Reading a nanobody interface on a Clostridium KWG protein

An aspartate stands out at this site, a negative charge on a strand among tyrosine, valine and methionine side chains. It belongs to the target, the Clostridium protein annotated as KWG leptospira, or possibly one domain of it. The binder is a 117-residue nanobody. All structures and binding effects described here are computed, and none has been measured.

Target sequence: MEKIYDNHESVVGYTENGVVFDSYNNIIGYVDDPVLMDCYGNPLGFVSNSVIYSVDGYPIAYFDGWNIRSVATGKRLGRVNSSWWGLLAAGLLLGWAFSGSGYGYGPSAGINVGAYGYIW

Starting nanobody: QVQLVESGGGLVQAGGSLRLSCAASGITVSKYTMAWYRQDPGKQRALVARIFPNGLTNYDDSVKGRFTISRDNAKNTVHLQMNSLKPEDTAVYYCNAKNYPRGLNYWGQGTQVTVSS

The predicted pose of the binder on its target:
């Protein structure tokens, strides 16, 4: 289990065995290198050369060491401690948080990928 | 009981084509991420092509433009159309079914593809 921290160093989620959780234990989605998936197992995006892309190829975020940064702003979104799988999971949890929809990762009802896919 | 049964492998000359089939029982292929993997002697299995439940596909760079994964929901089968085959495509090809929310992962027994130069 690896913890995911936001830009204020608060734990906002964690990952275990390719499953990504928020801090309330809701399943946000799944990672299977290089693919990032919603809670239904459908692709949201993928990672190439330390950059997170939407399924349509738009860059969303990138890795800077253990930090996840927004492509649009350059600002740090958060970090993990030590693993590539942690970076993938943090990319999933944090990368779509700055969308215009206001929908974060998974309320317990499992907000679908469509909300994220519309915002870019 | 879940079974994935591959067929359509064999010997073919370079530049030729093969169509692999994966007949599934015990699962509905449209609810799984279905994939073809290959295994070279002494190496780990490597992804070749993948189709997600929503229909999006993903290919290894070495096969893009030559191979096509497809799904026939009525027959509960998945196919890999392999065109413009090269000797380096020689491997055992495996059908795979994953359901990420349920943590399920099933494999077929494999079919040999041999491409002669």
């Amino acid at each position: 289990m690896e913890k995911i921290y936001d830009n204020h160093e608060s734990v906002v989620g964690y990952t275990e065995n390719g499953v990504v959780f928020d801090s309330y234990n809701n399943i946000i989605g799944y990672v299977d290198d290089p693919v990032l998936m919603d809670c239904y197992g459908n692709p949201l995006g993928f990672v190439s050369n330390s950059v997170i892309y939407s399924v349509d190829g738009y860059p969303i975020a990138y890795f800077d060491g253990w930090n996840i940064r927004s492509v649009a702003t350059g600002k740090r979104l958060g970090r993990v401690n030590s693993s590539w799988w942690g970076l993938l999971a943090a990319g999933l949890l944090l990368g779509w948080a700055f969308s215009g929809s206001g929908y974060g990762y998974g309320p317990s009802a499992g907000i679908n990928v469509g909300a994220y896919g519309y915002i870019w | 009981q879940v079974q994935l049964v591959e067929s359509g492998g064999g010997l073919v000359q370079a530049g030729g084509s093969l169509r692999l089939s994966c007949a599934a029982s015990g699962i509905t292929v449209s609810k799984y991420t279905m994939a073809w993997y290959r295994q070279d002697p002494g190496k780990q299995r490597a992804l070749v092509a993948r189709i997600f439940p929503n229909g999006l596909t993903n290919y290894d760079d070495s096969v893009k433009g030559r191979f096509t994964i497809s799904r026939d929901n009525a027959k509960n089968t998945v196919h890999l159309q392999m065109n413009s085959l090269k000797p380096e495509d020689t491997a055992v090809y495996y059908c795979n079914a994953k359901n990420y929310p349920r943590g399920l992962n099933y494999w077929g027994q494999g079919t040999q593809v041999t491409v002669s130069s």

Numbering is sequential along each chain, with no antibody scheme applied. In the starting model that aspartate, target D32, forms salt bridges with the binder's R50 in CDR2 and K98 in CDR3. Also from CDR3, Y100 hydrogen-bonds to it while packing on target Y30, D32 and M37, and P101 rests against target Y30 and Y40. In CDR2, F52 covers target V35, M37 and P43, N54 hydrogen-bonds to the backbone of target N42, and L56 lies on target P43 and V55. A script chooses the mutations, always applying them to the best design so far.

F52W, in CDR2, is predicted to boost binding. The tryptophan keeps the phenylalanine's contacts with target V35, M37 and P43 and also reaches target W120. Its broader ring probably covers this nonpolar patch more fully, and the gain comes even though binder R50 loses its salt bridge to target D32. W52 is carried forward.

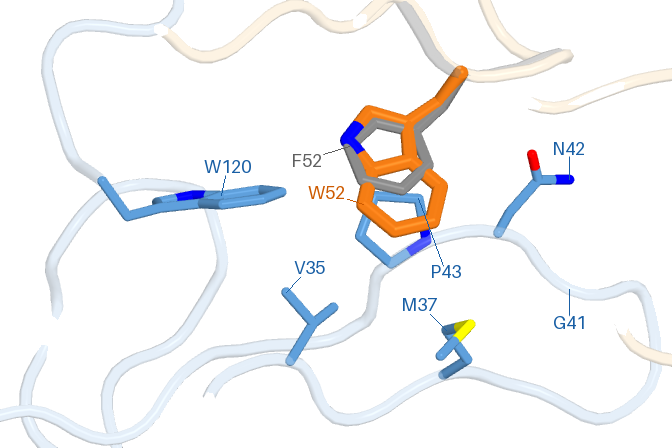
F52W near target V35, M37, P43 and W120, with the old side chain in gray, the new one in orange and target residues in blue. Throughout, dashed lines are the polar contacts of just the one model drawn; the description keeps to bonds found in a majority of the models.

With K31S, in CDR1, predicted affinity rises. Neither lysine nor serine makes steady contact with the target, so the contacts do not explain the gain. S31 is kept. In this model of the best design so far, binder L56 lies against target P43, Y116 and I119, and the target's W120 is contacted by binder N58 rather than W52.

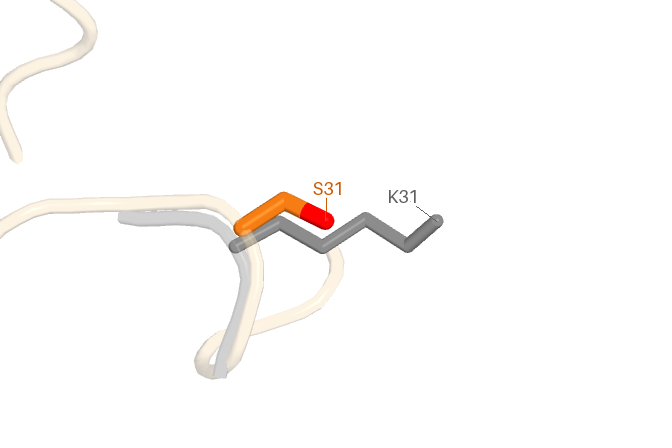
K31S, with no target residue close enough to be drawn.

The variant L56H/Y100N/P101E is predicted to bind far worse, and it cannot be placed on the target with confidence. It replaces the leucine on target P43, the tyrosine bonded to target D32 and the proline against target Y30 and Y40 with polar side chains. Losing so much nonpolar surface is a plausible cause, though no single mutation can be blamed.

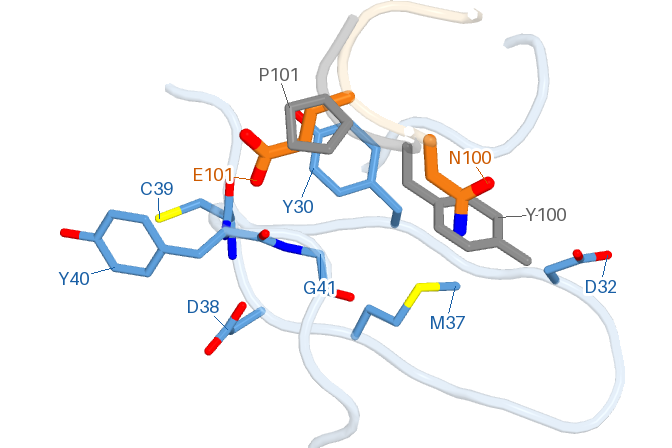
Y100N/P101E laid onto the earlier design's pose, near target Y30, D32, M37 and Y40.

W52Y is far inferior by the score. The tyrosine still meets target V35 and P43, but it loses M37 and the nanobody shifts. Phenylalanine did reach M37, so a smaller ring is unlikely to be the whole explanation. The hydroxyl may sit poorly on this greasy surface.

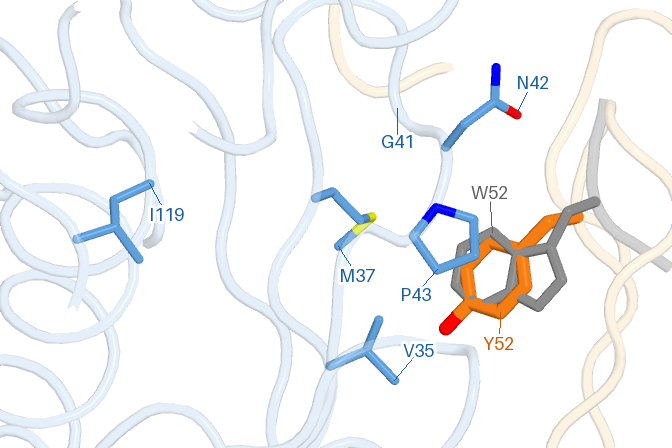
W52Y beside target V35, M37 and P43.

P53I/L56R/N58S, all in CDR2, leaves predicted binding about where it was. The arginine gives up the leucine's contacts, lying instead along target V55 and W120 and forming a salt bridge with target D56. Serine 58 maintains the contact with W120, and isoleucine 53, like the proline, only grazes the target. A new salt bridge evidently does not guarantee a net gain, and the variant is not retained.

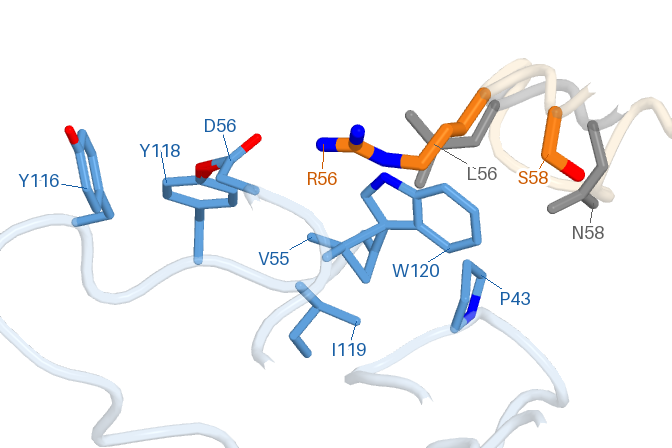
L56R/N58S near target V55, D56 and W120.

Predicted affinity falls steeply with N54Y/L56M/Y100V, and no reliable binding mode emerges. The asparagine bonded to the backbone of target N42 becomes a bulky ring, while the valine cannot supply Y100's hydrogen bond to target D32. Either could matter, and the effect of methionine at 56 cannot be separated from theirs.

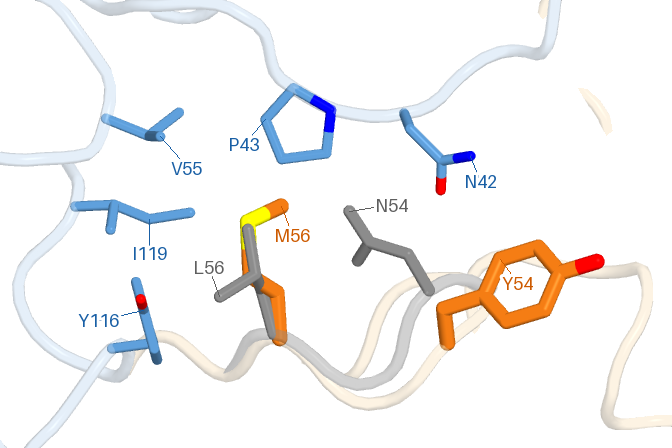
N54Y/L56M laid onto the earlier design's pose, near target N42, P43, Y116 and I119.

W52Y/L56F/N58D is predicted to diminish binding greatly. Tyrosine 52 now holds only target P43, phenylalanine 56 lies on target P43 and V55, and aspartate 58 leaves target W120 and merely brushes V35. Since W52Y is very costly alone, it could account for the loss without the other two.

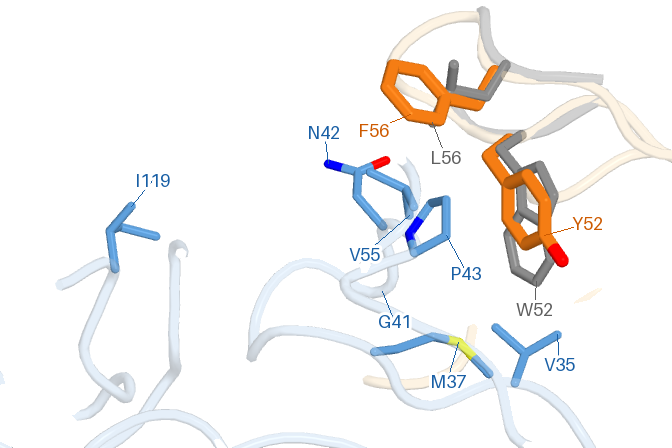
W52Y/L56F around target V35, M37, P43 and V55.

N54M/Y59F/Y100Q is also predicted to bind much worse, with no dependable placement. Binder Y59 has no steady target contact to lose, so suspicion falls on the other mutations. Methionine lacks the amide that N54 offers target N42. Glutamine can donate a hydrogen bond, but it has no ring to lay across target Y30 and M37.

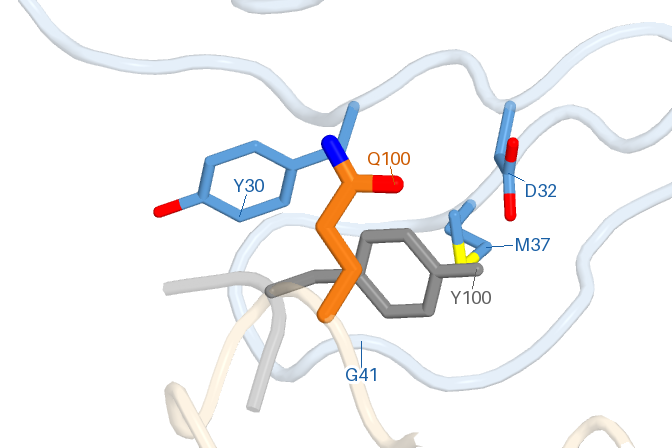
Y100Q near target Y30, D32 and M37.

By the score, P53S/N58G/P101F is far inferior. Serine 53 gains a hydrogen bond to target N42, binder R50 regains its salt bridge with target D32, and Y100 picks up target G41. Against that, phenylalanine 101 keeps target Y30 but loses Y40 and G41, glycine 58 hardly reaches target W120, and W52 comes off target M37. The new polar contacts apparently cannot pay for the lost packing.

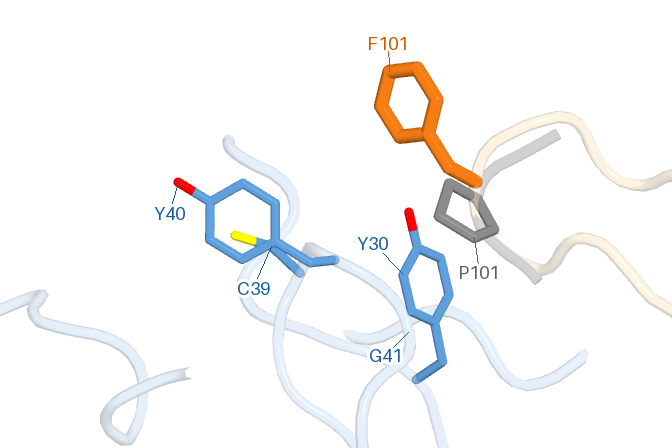
P101F near target Y30, Y40 and G41.

N54D/L56F/Y100L sharply lowers predicted affinity, and the model finds no convincing complex. Aspartate has asparagine's shape but cannot donate a side-chain hydrogen bond, which may matter at the backbone of target N42. Leucine at 100 stays hydrophobic but offers nothing polar to target D32. Again, the individual effects are entangled.

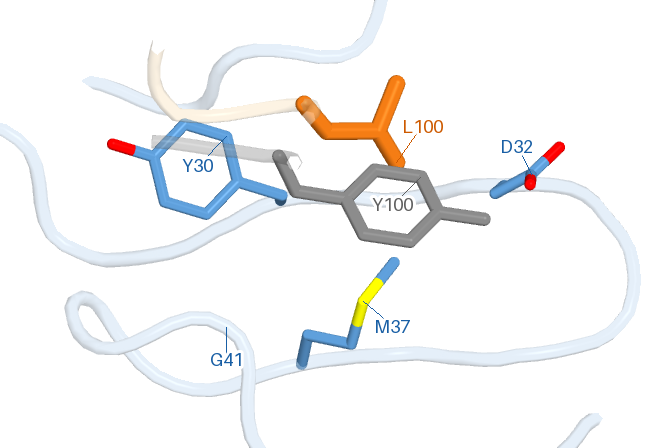
Y100L beside target Y30, D32 and M37.

W52M on its own is predicted to bind far worse. The tryptophan's seat on target V35, M37 and P43 gives way to an uncertain pose. Methionine is nonpolar too, so hydrophobicity seems insufficient here. Taken with the phenylalanine and tyrosine results, this suggests the patch suits a broad, rigid, largely nonpolar ring.

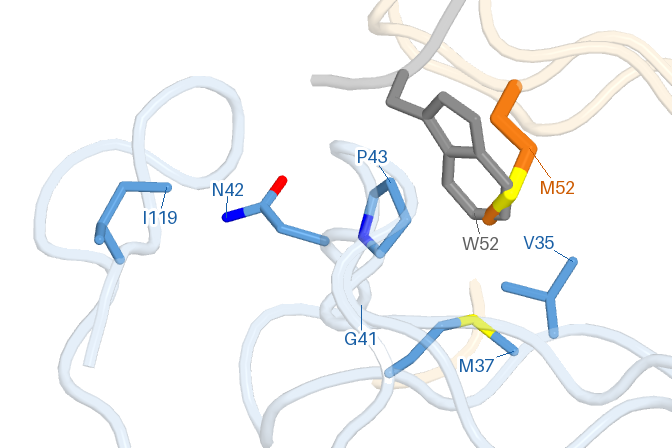
W52M beside target V35, M37 and P43.

P101G brings a large fall in predicted affinity. Proline fits against target Y30, Y40 and G41, whereas glycine only skims Y30 and the binder moves. Proline rings stack well on aromatic side chains and also restrain the backbone, so the mutation probably costs both a contact surface and some of CDR3's shape.

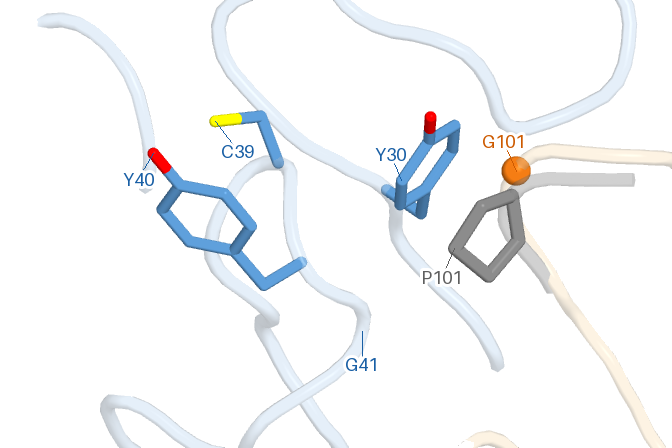
P101G near target Y30, Y40 and G41.

One position earlier, Y100P is predicted to diminish binding severely, leaving no trustworthy pose. Proline can neither span target Y30 and M37 nor hydrogen-bond to D32, and it may distort the loop as well. This isolates position 100 as sensitive. The other replacements tried there came with additional mutations, but all likewise lack tyrosine's combination of ring and hydroxyl.

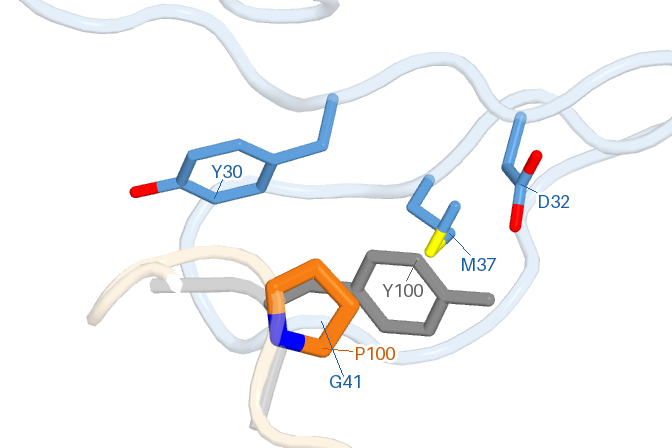
Y100P laid onto the earlier design's pose, near target Y30, D32 and M37.

N58W proves much inferior by the score. The asparagine lies against target W120, but the tryptophan settles on target P34 in a shifted complex. Binder R50 recovers its salt bridge with target D32, while N54 loses both its hydrogen bond and its packing at target N42. The ring is probably too large for the original arrangement.

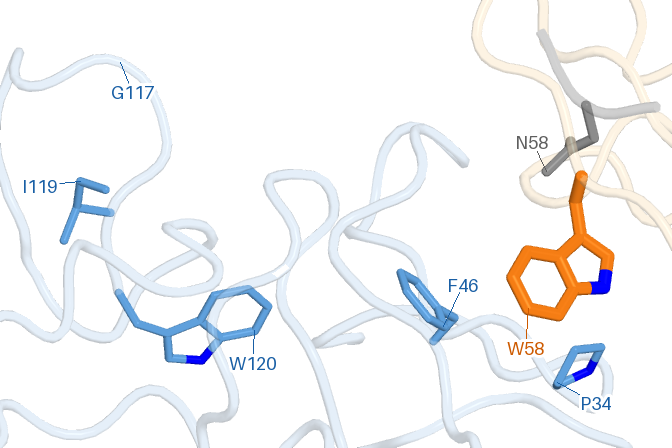
N58W among target P34, F46, I119 and W120.

L56F makes no appreciable difference to predicted binding, although the pose moves. The phenylalanine keeps target P43 and trades Y116 and I119 for V35 and V55. Binder R50 closes on target D32 with a salt bridge, packing and a hydrogen bond to its backbone, while N54 lets go of target N42 and N58 of target W120. These changes seem to cancel, which also makes L56F an unlikely sole cause of the earlier losses that included it. Leucine stays.

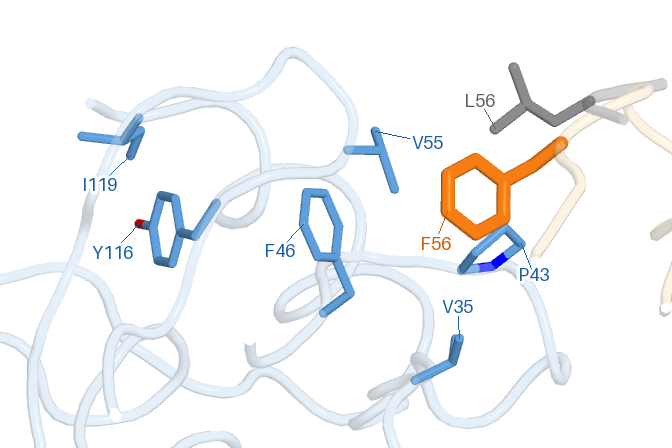
L56F among target V35, P43, V55, Y116 and I119.

With T33I, in CDR1, predicted affinity drops a long way. The threonine makes only glancing contact with target G41, yet the isoleucine variant has no well-defined pose. So slight a contact does not explain the result, though there may be little room for a larger side chain, or the hydroxyl may support the binder's own loops.

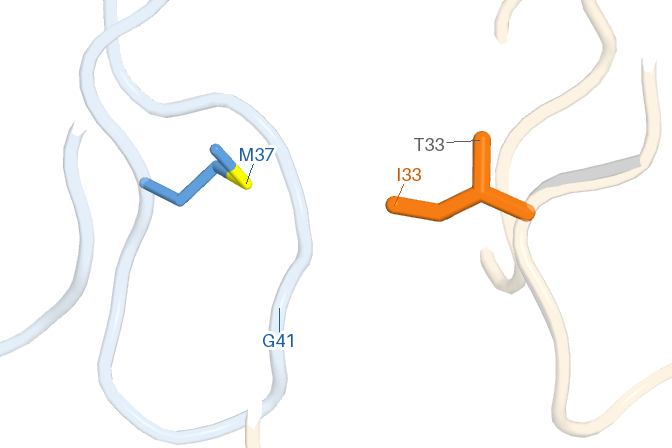
T33I laid onto the earlier design's pose, near target M37 and G41.

L56V is predicted to bind worse, though less drastically. Valine keeps target P43 and touches W120, but loses Y116 and I119. As phenylalanine is tolerated here, the likely problem is reach, with the shorter side chain covering less of the target.

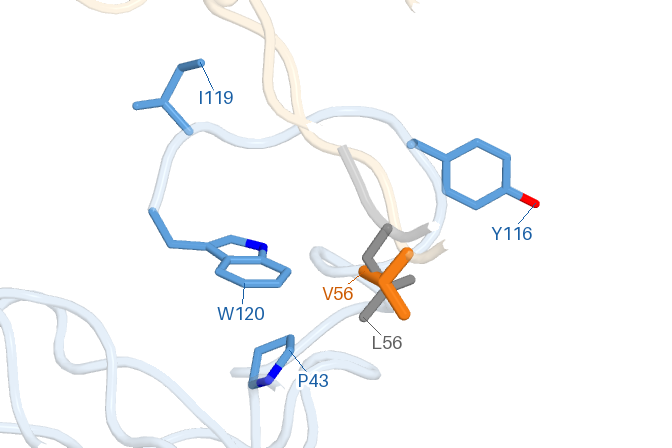
L56V near target P43, Y116, I119 and W120.

Y32F/P53I/L56R is superior by the score and becomes the best design so far. Arginine 56 again lies along target V55 and W120 and pairs with target D56. Isoleucine 53 grazes target Y40 and N42, and binder residue 32, in CDR1, has no steady contact before or after. The framework also joins in, with L47 on target I119 and D61 on target G117. P53I and L56R gave no net gain when accompanied by N58S, so keeping N58, adding F32, or both may make the difference. All three mutations are carried forward.

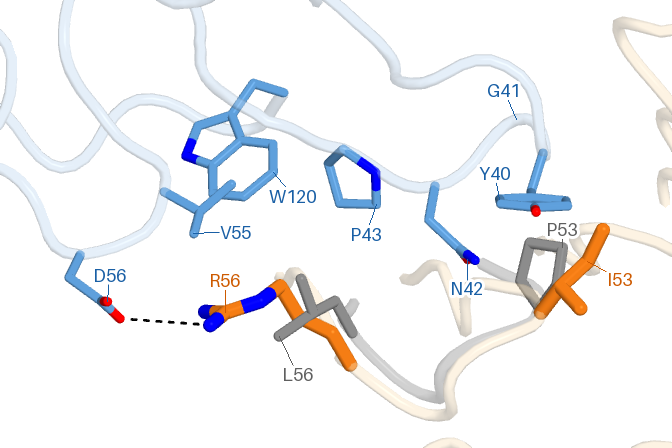
P53I/L56R near target Y40, N42, V55, D56 and W120.

I53L is predicted to diminish binding. Both isomers only brush target Y40 and N42, but with leucine, binder R50 loses a hydrogen bond to the backbone of target W120 and D61 leaves target G117. The effect therefore looks indirect, perhaps through the shape of CDR2, and isoleucine is retained.

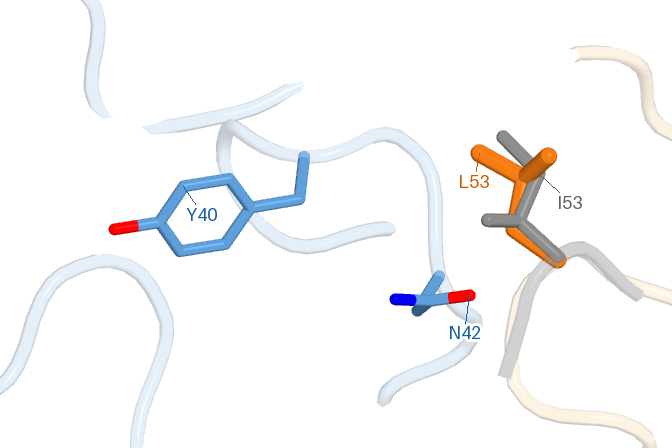
I53L beside target Y40 and N42.

The best design overall carries K31S/Y32F/F52W/P53I/L56R. It is predicted to bind far better than the starting nanobody, and its interface is modelled with confidence.

Final sequence: QVQLVESGGGLVQAGGSLRLSCAASGITVSSFTMAWYRQDPGKQRALVARIWINGRTNYDDSVKGRFTISRDNAKNTVHLQMNSLKPEDTAVYYCNAKNYPRGLNYWGQGTQVTVSS

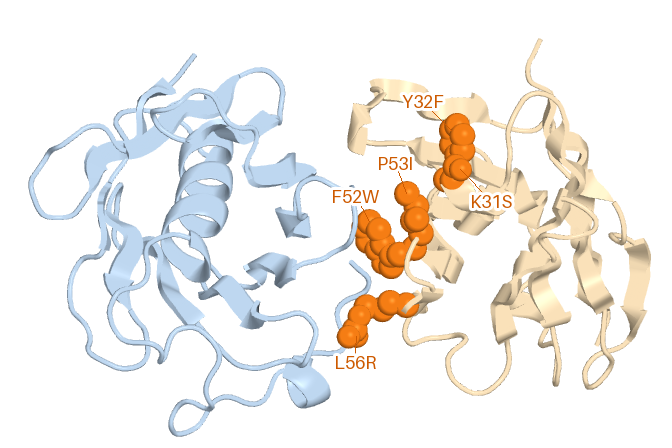
The whole final complex, with the target in pale blue, the binder in pale orange and the side chains that differ from the start as orange spheres.

The predictions favor a binder built around two aromatic residues. One is tryptophan at 52, spread over target V35, M37, P43 and W120. The other is tyrosine at 100, with its ring on target Y30 and M37 and a hydrogen bond to target D32, whose charge is met by binder K98. Proline at 101 completes that side against target Y30, Y40 and G41.

Around this core, the favored design keeps asparagine at 54 for the backbone of target N42, although that residue is never mutated alone. Position 56 needs reach: leucine and phenylalanine serve about equally, and arginine, as part of the best combination, adds a salt bridge to target D56. A modest polar side chain at 58 sits against target W120, with R50 bonding to that residue's backbone and framework L47 and D61 contacting target I119 and G117. Serine at 31, threonine at 33 and isoleucine rather than leucine at 53 are preferred despite little or no direct contact.

The models argue against tyrosine or methionine at 52, replacing Y100 or P101, shortening 56 to valine, and adding bulk at 33 or 58. They also caution against judging a variant by a new salt bridge or hydrogen bond, since here such gains repeatedly fail to improve predicted binding when packing is lost elsewhere.